Engineer: The target is a DUF2004 domain-containing protein from Rhodobacterales.

Target sequence: MTDHNGKEAIARNEIKRVFGTPEGEDNVSLFVTHHLDELSSEEWREVCGAGTPSAQQILSSLALVSKWSSQDSEIIDIFDFSLPKNTTQYVISVAFDGDDISKITMES

Starting nanobody, numbered sequentially along the chain: QVQLVESGGALVQPGGSLRLSCAASGFTFNRKYIRWYRQAPGKEREWVAGMIIPFNIISYEDSVKGRFTISRDDARNTVYLQMNSLKPEDTAVYYCNVFLRREYWGQGTQVTVSS

Folding the sequences together gives this model.
């Protein structure tokens, strides 16, 4: 079974992969474009170092803000990512079924 | 006041073409994620195509890829969906959508593909 650090890396890679694709249309792509519109240039500079960030700069700035068990067990299967510095209440939530990602959602 | 108004829906024969328009007022499309959805009778609304305008990224649902093309006219503040090689299964009400703190939807335009 893949450990937490391995699952975090898998989740980050999948987030980057689905951006701009059909799989990401109501989750990662929505998260990125919503916040591009909502944050000021100054806020973006604090978040990712650029006042007008590229998609890659935004995706690379995502922080793991929580991880937890959907079954109230010792098995961590939900990984929540968001912009750093508490800039938003929204998260990208990545759920695992075993070692495989089962879904990605935009949550608040 | 934010509004989206779809137009261009019609009755066409299989193999025909239509161009749908989504005209926006109260905001501009230039930094937005614009999506087209459709809903056939008795079915759930489904995503068809999307345009992430600030990054120039366009994506399509598999069943329409190669037949549908999304485009825009910034001077008219309008996004288009060019639909070619239409099939009866494309029959639906077509909606455009934008997210501005909440989702905004147009009222829809009916496309009917029938012999």
């Amino acid at each position: 079974m893949t450990d937490h650090n391995g699952k975090e890396a898998i989740a980050r890679n999948e987030i980057k992969r689905v951006f701009g694709t059909p799989e990401g249309e109501d989750n990662v792509s929505l998260f990125v474009t919503h916040h591009l519109d909502e944050l000021s240039s100054e806020e973006w500079r604090e978040v990712c170092g650029a006042g007008t960030p590229s998609a890659q700069q935004i995706l690379s700035s995502l922080a793991l803000v929580s991880k937890w068990s959907s079954q109230d067990s010792e098995i961590i299967d939900i990984f929540d990512f968001s912009l750093p510095k508490n800039t938003t209440q929204y998260v990208i939530s990545v759920a695992f079924d075993g070692d495989d990602i089962s879904k990605i959602t935009m949550e608040s | 006041q934010v509004q989206l108004v779809e137009s261009g829906g019609a009755l066409v024969q299989p193999g025909g073409s239509l161009r749908l328009s989504c005209a926006a007022s109260g905001f501009t499309f230039n930094r937005k994620y614009i999506r087209w959805y459709r809903q056939a009778p008795g079915k759930e609304r489904e995503w068809v195509a999307g345009m992430i305008i600030p990054f120039n990224i366009i994506s399509y649902e598999d069943s329409v890829k190669g037949r549908f093309t999304i485009s825009r006219d910034d001077a008219r503040n309008t996004v288009y969906l060019q639909m070619n090689s239409l099939k009866p299964e494309d029959t639906a009400v077509y909606y455009c959508n934008v997210f501005l703190r909440r989702e905004y939807w147009g009222q829809g335009t009916q496309v009917t593909v029938s012999s």

All structures and binding outcomes here are computed predictions, not measurements.

Is the binder's Y33R variant predicted to lose affinity for the target?

Analyst: Yes, a great deal. Y33, in CDR1, lies against the target's E25, S29, L30 and T33. With arginine, the model finds no reliable pose. A flexible, charged chain probably cannot replace the flat ring, even with a glutamate nearby.

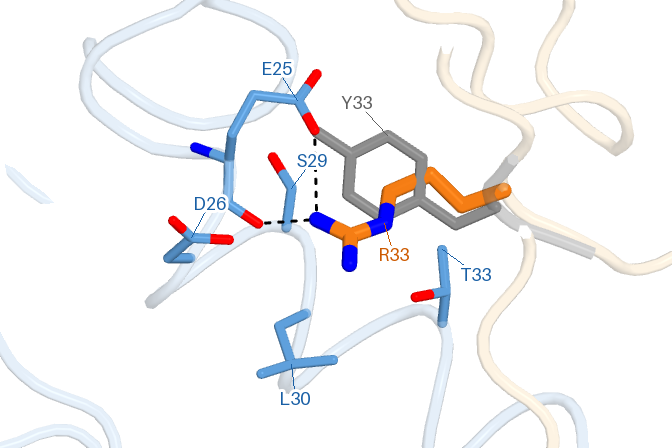
Y33R beside target E25, D26, S29, L30 and T33, with the old side chain in gray, the new one in orange and target residues in blue. These views use one predicted model apiece and draw its polar contacts as dashes; a bond that most other predictions lack is treated as absent in the text.

Engineer: Up, down or flat: how does Y33L/I34V affect predicted binding?

Analyst: Down, and the pose is uncertain. The binder's I34, also in CDR1, has no consistent target contact, so I suspect the loss of Y33's ring, though the two mutations are not separated here.

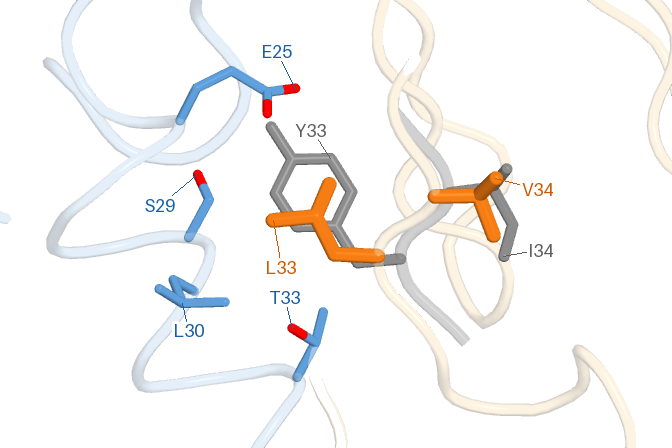
Y33L/I34V with target E25, S29, L30 and T33.

Engineer: If you tried R31Y/Y33F, what would you expect for binding?

Analyst: A steep predicted decline, with no dependable pose. In CDR1, R31 rests on target L36. This variant replaces its positive charge with a ring and also removes Y33's hydroxyl, and either could be responsible.

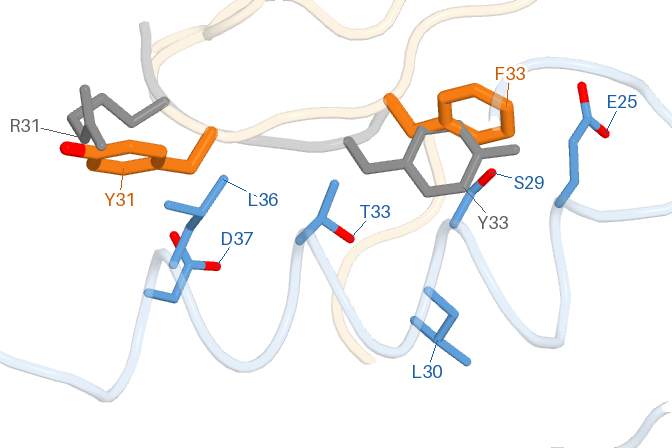
R31Y/Y33F with target E25, S29, L30, T33, L36 and D37.

Engineer: Does S59G/F99H retain less predicted affinity than the template, our best design so far?

Analyst: Yes, much less. S59 in CDR2 touches target T21, while F99 in CDR3 sits against target L30 and H34. Glycine removes one side chain and histidine makes the other more polar. The variant cannot be placed with confidence, and neither mutation can be singled out.

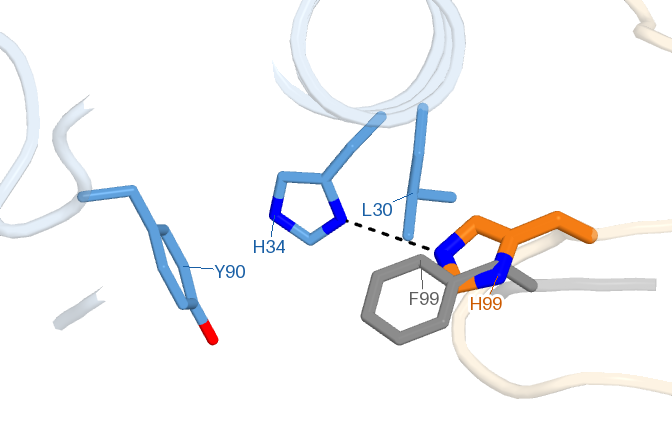
F99H with target L30, H34 and Y90.

Engineer: Does I57Y lose affinity in the prediction?

Analyst: Yes, heavily. I57, in CDR2, nestles against target F19 and G20, and with tyrosine no convincing pose emerges. A target glycine lets side chains come close to the backbone, so a longer ring with a polar tip may not fit.

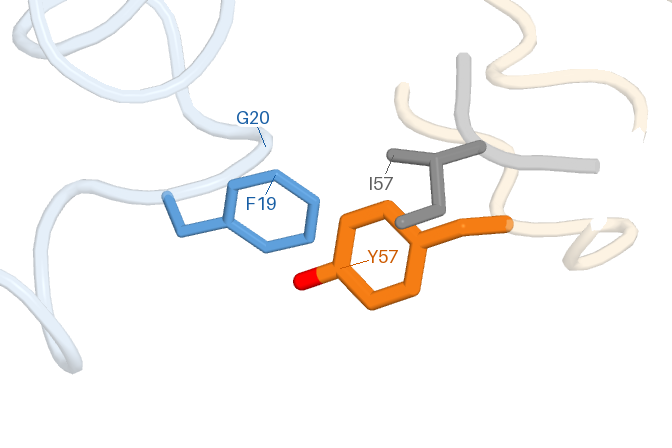
I57Y with target F19 and G20.

Engineer: Is predicted binding up, down or flat with Y33G?

Analyst: Far down, and the binder's placement is unresolved. Glycine leaves nothing to cover target E25, S29, L30 and T33, and it may also loosen CDR1.

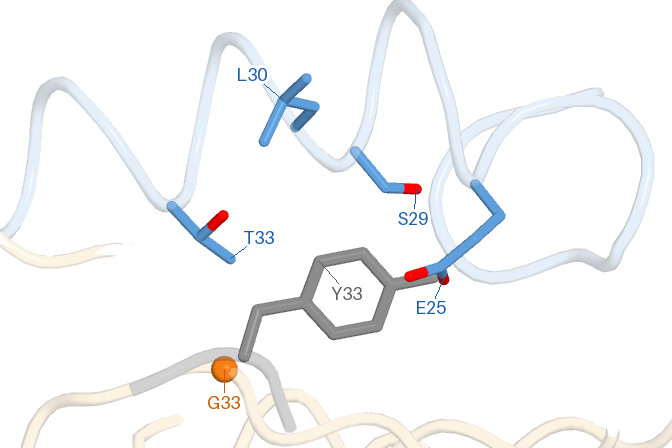
Y33G with target E25, S29, L30 and T33.

Engineer: What binding outcome would you anticipate from S59W?

Analyst: A large predicted decline. The small serine beside target T21 becomes the bulkiest side chain available. Crowding is plausible, although there is no trustworthy pose to confirm it.

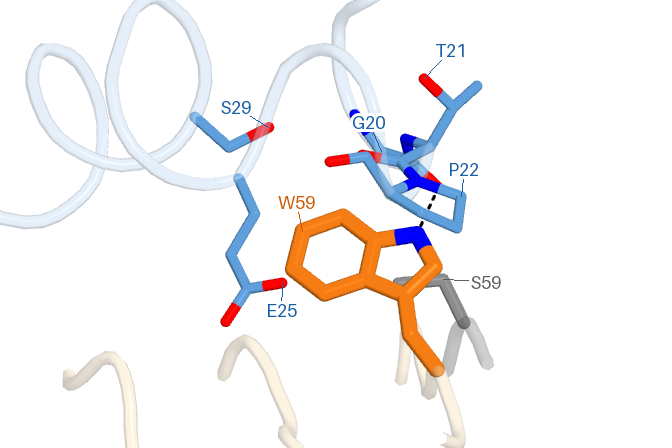
S59W with target G20, T21, P22, E25 and S29.

Engineer: Is R35K predicted to hold less affinity than the template?

Analyst: Yes, far less, and the pose becomes unreliable. R35, in CDR1, forms a salt bridge with target E25 and a hydrogen bond to its backbone. Lysine keeps the charge, but probably lacks the reach and spread of hydrogen bond donors to make both links.

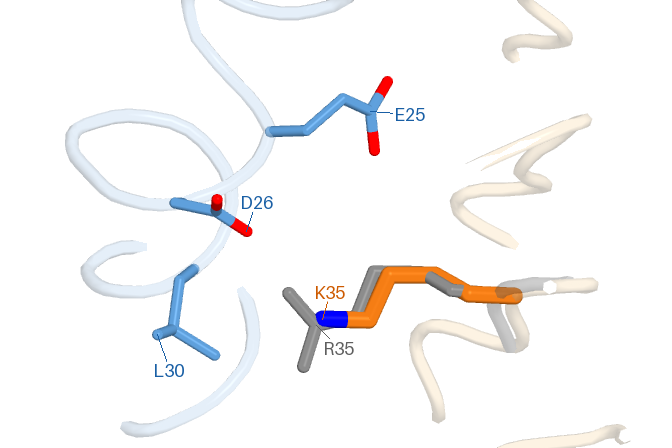
R35K with target E25, D26 and L30.

Engineer: Does R101G cost any predicted affinity?

Analyst: No, it gains a great deal. In CDR3, R101 lies against target E38 and forms a salt bridge with it, whereas glycine only grazes target H34 and Y90. Elsewhere, binder R31 gains a salt bridge to target D37, while binder K32 and S59 lose their packing against target D37 and T21, respectively.

These contacts do not readily explain the gain. Perhaps glycine relieves strain in the loop. This variant becomes the template.

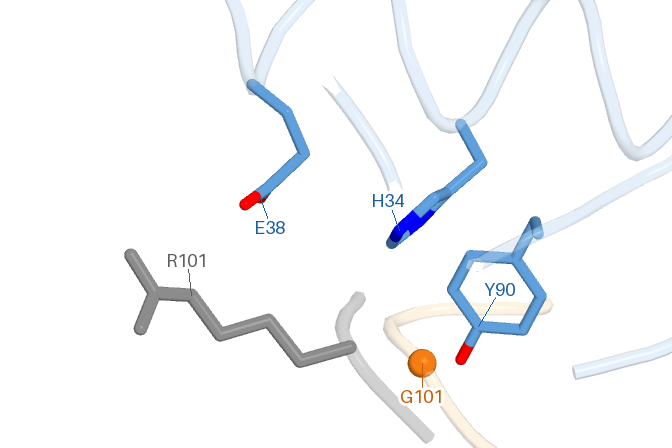
R101G with target H34, E38 and Y90.

Engineer: Up, down or flat for predicted binding with E103F?

Analyst: Up. The CDR3 glutamate only brushes target L30, while phenylalanine settles against it. A nonpolar ring likely suits that leucine better than a charged group does. E103F joins R101G in the template.

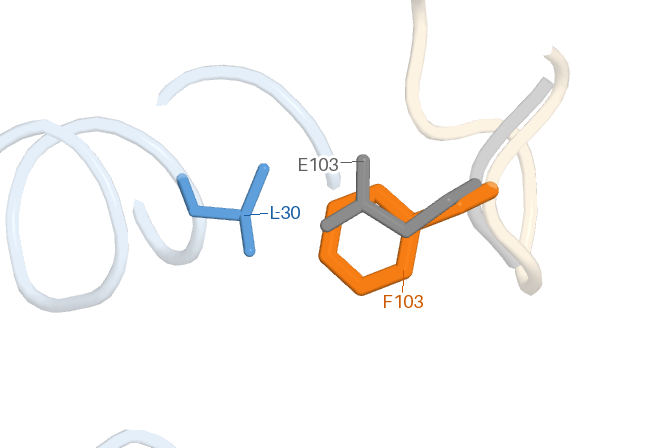
E103F with target L30.

Engineer: What would you expect from Y33L alone on this template?

Analyst: A sharp decline in predicted binding. Leucine still reaches target E25, S29, L30 and T33, but the polar contacts around it shift. Binder Y37, in the framework, loses its hydrogen bond to target E25. Framework W47 gains one to that glutamate, and binder R35 gains a salt bridge to target D26.

Touching the same residues is evidently not enough. Tyrosine's shape may help hold the original network in place.

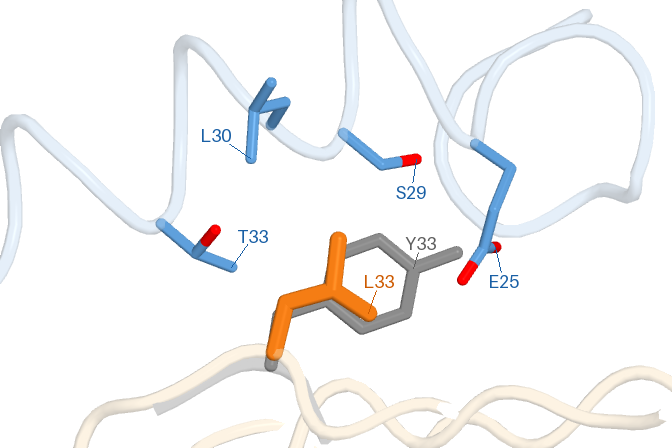
Y33L with target E25, S29, L30 and T33.

Engineer: With the two CDR3 mutations present, does Y33R retain less predicted affinity than the template?

Analyst: Yes, far less. As in the starting design, exchanging the ring for arginine leaves no credible pose. The improved CDR3 does not appear to make up for the lost packing around target L30 and T33.

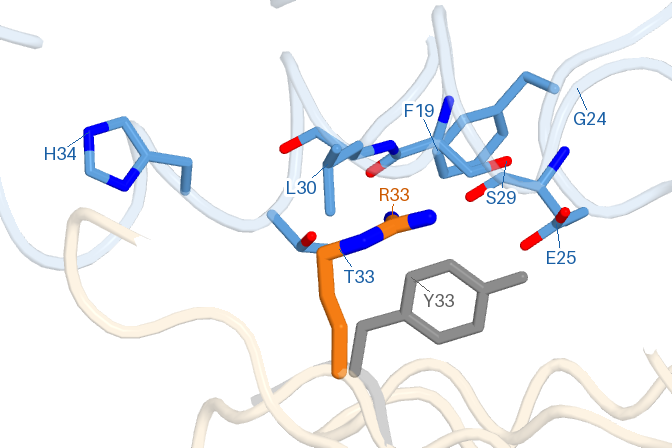
Y33R laid onto the template's pose, with target F19, G24, E25, S29, L30, T33 and H34.

Engineer: Is Y33S predicted to lose affinity?

Analyst: Yes, by a wide margin. Of tyrosine's four target partners, serine keeps only T33. Binder Y37 loses its hydrogen bond to target E25, and binder F103 comes off target L30. Binder F55 picks up target V32, but that does not compensate. A hydroxyl without the ring seems too small to support this patch.

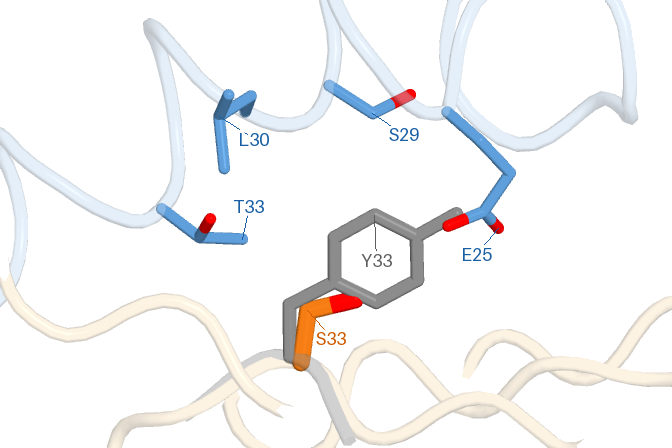
Y33S with target E25, S29, L30 and T33.

Engineer: Which way does R31N move predicted binding: up, down or flat?

Analyst: Down. In this template, R31 donates a hydrogen bond to the backbone of target L36, and both touches target D37 and forms a salt bridge with it. Asparagine lies against both residues but makes neither polar link. Binder K32 regains its packing on D37, which apparently cannot offset that loss.

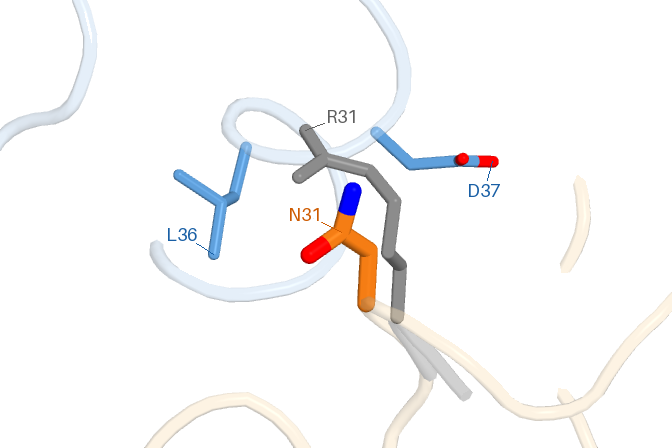
R31N with target L36 and D37.

Engineer: If you tried P54L, what would you anticipate?

Analyst: An improvement in predicted binding. At this CDR2 position, proline and leucine both contact target L36, and with leucine the binder's S59 returns to target T21. Leucine may fit L36 more closely or free the loop's backbone, and the contacts do not settle which. P54L is carried forward.

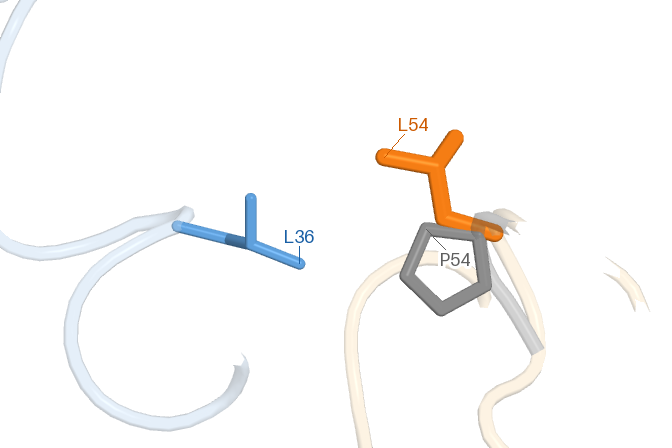
P54L with target L36.

Engineer: Does S59D keep less predicted affinity than the template?

Analyst: Yes, much less, with no firm pose. Aspartate puts a negative charge where serine meets target T21, on an already acidic face of the target. Taken with S59W, this suggests that the site favors something both small and neutral.

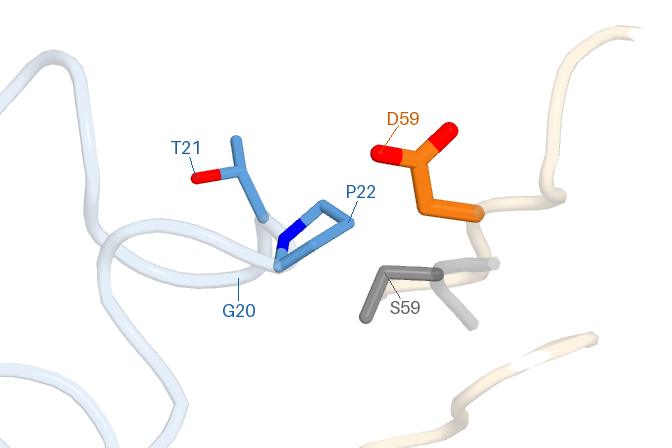
S59D with target G20, T21 and P22.

Engineer: Does the model have R35S losing affinity?

Analyst: Yes, severely, and the pose is in doubt. Serine cannot form arginine's salt bridge to target E25 and is probably too short to reach its backbone. Since lysine also fares poorly, both charge and geometry seem to matter.

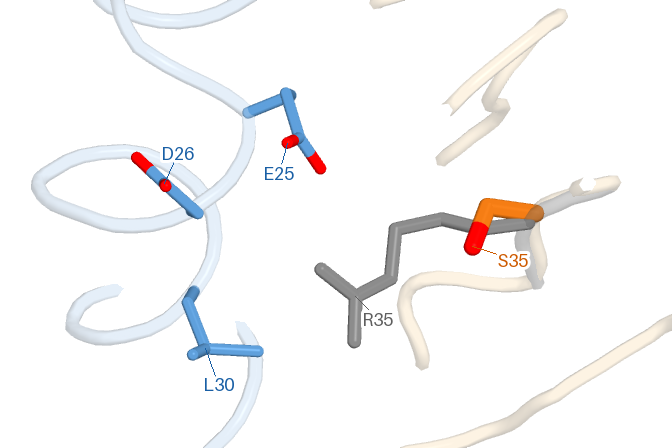
R35S laid onto the template's pose, with target E25, D26 and L30.

Engineer: Is predicted binding up, down or flat with R31T/F55W?

Analyst: Up. Threonine gives up arginine's salt bridge and backbone hydrogen bond, but stays against target L36 and D37 and forms a hydrogen bond to D37, which asparagine does not. In CDR2, tryptophan keeps phenylalanine's contacts with target F19, L36, S54 and A55 and adds V32.

The larger ring may fill that mostly nonpolar patch better, but neither mutation is tested alone, so the credit belongs to the pair. Both enter the template.

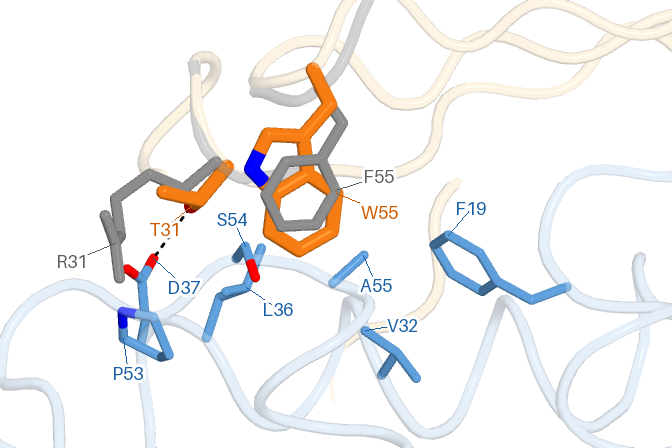
R31T/F55W with target F19, V32, L36, D37, P53, S54 and A55.

Engineer: What would you expect R35Y/L54F to do to binding?

Analyst: A large predicted decline, without a reliable pose. Tyrosine removes the arginine that grips target E25, and phenylalanine adds bulk beside target L36. The other substitutions at binder position 35 make R35Y the likelier cause, but the effect of L54F remains unknown.

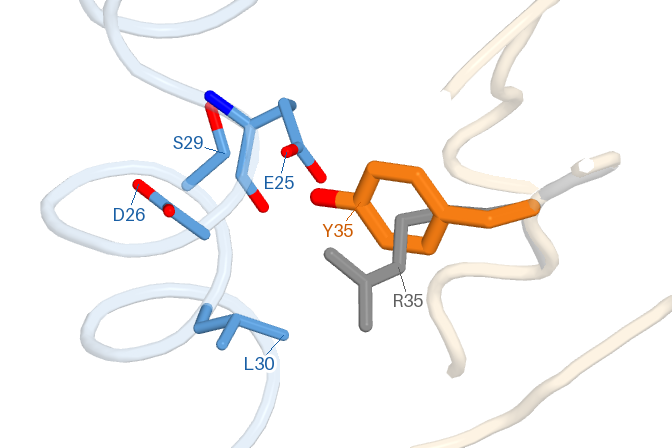
R35Y laid onto the template's pose, with target E25, D26, S29 and L30.

Engineer: Which design comes out best overall?

Analyst: The one carrying R31T/P54L/F55W/R101G/E103F. It is predicted to bind far better than the starting nanobody, and its interface is modelled with confidence.

Its sequence: QVQLVESGGALVQPGGSLRLSCAASGFTFNTKYIRWYRQAPGKEREWVAGMIILWNIISYEDSVKGRFTISRDDARNTVYLQMNSLKPEDTAVYYCNVFLGRFYWGQGTQVTVSS

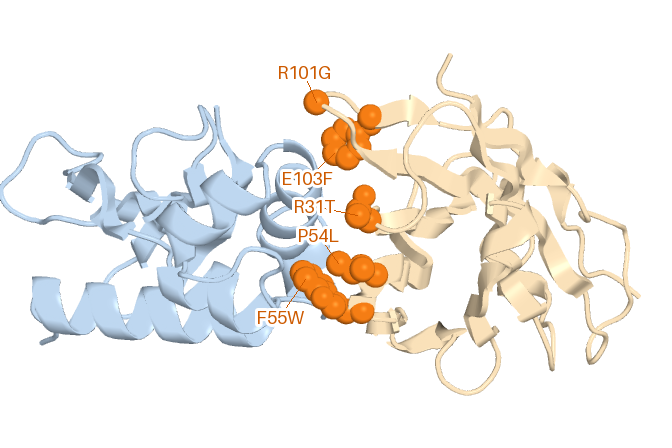
The whole final complex, with the target in pale blue, the binder in pale orange and the side chains that differ from the start as orange spheres.

Engineer: What does this target want from a binder?

Analyst: The predictions favor a precise polar grip on target E25, with close packing beside it. Binder R35 supplies the salt bridge and backbone hydrogen bond, Y37 adds another hydrogen bond, and W47 lies against target P22 and E25, although those two framework positions are untested. Binder Y33 covers the stretch from target E25 to T33. Every variant that replaces Y33 or R35 fares worse.

Around that core, they favor nonpolar side chains. Binder F99 and F103 meet target L30, L54 meets L36, W55 spans F19, V32 and L36, and I52 and I57 also reach F19. At target D37, the best design offers a hydrogen bond from T31 and a salt bridge from K32, though T31 and W55 are supported only as a pair. Glycine is preferred to arginine at binder position 101 despite the lost salt bridge, so complementary charge alone is a poor guide.

The predictions argue against losing the tyrosine at binder position 33, replacing R35 even with lysine, using asparagine at 31 or tyrosine at 57, and adding bulk or negative charge at 59.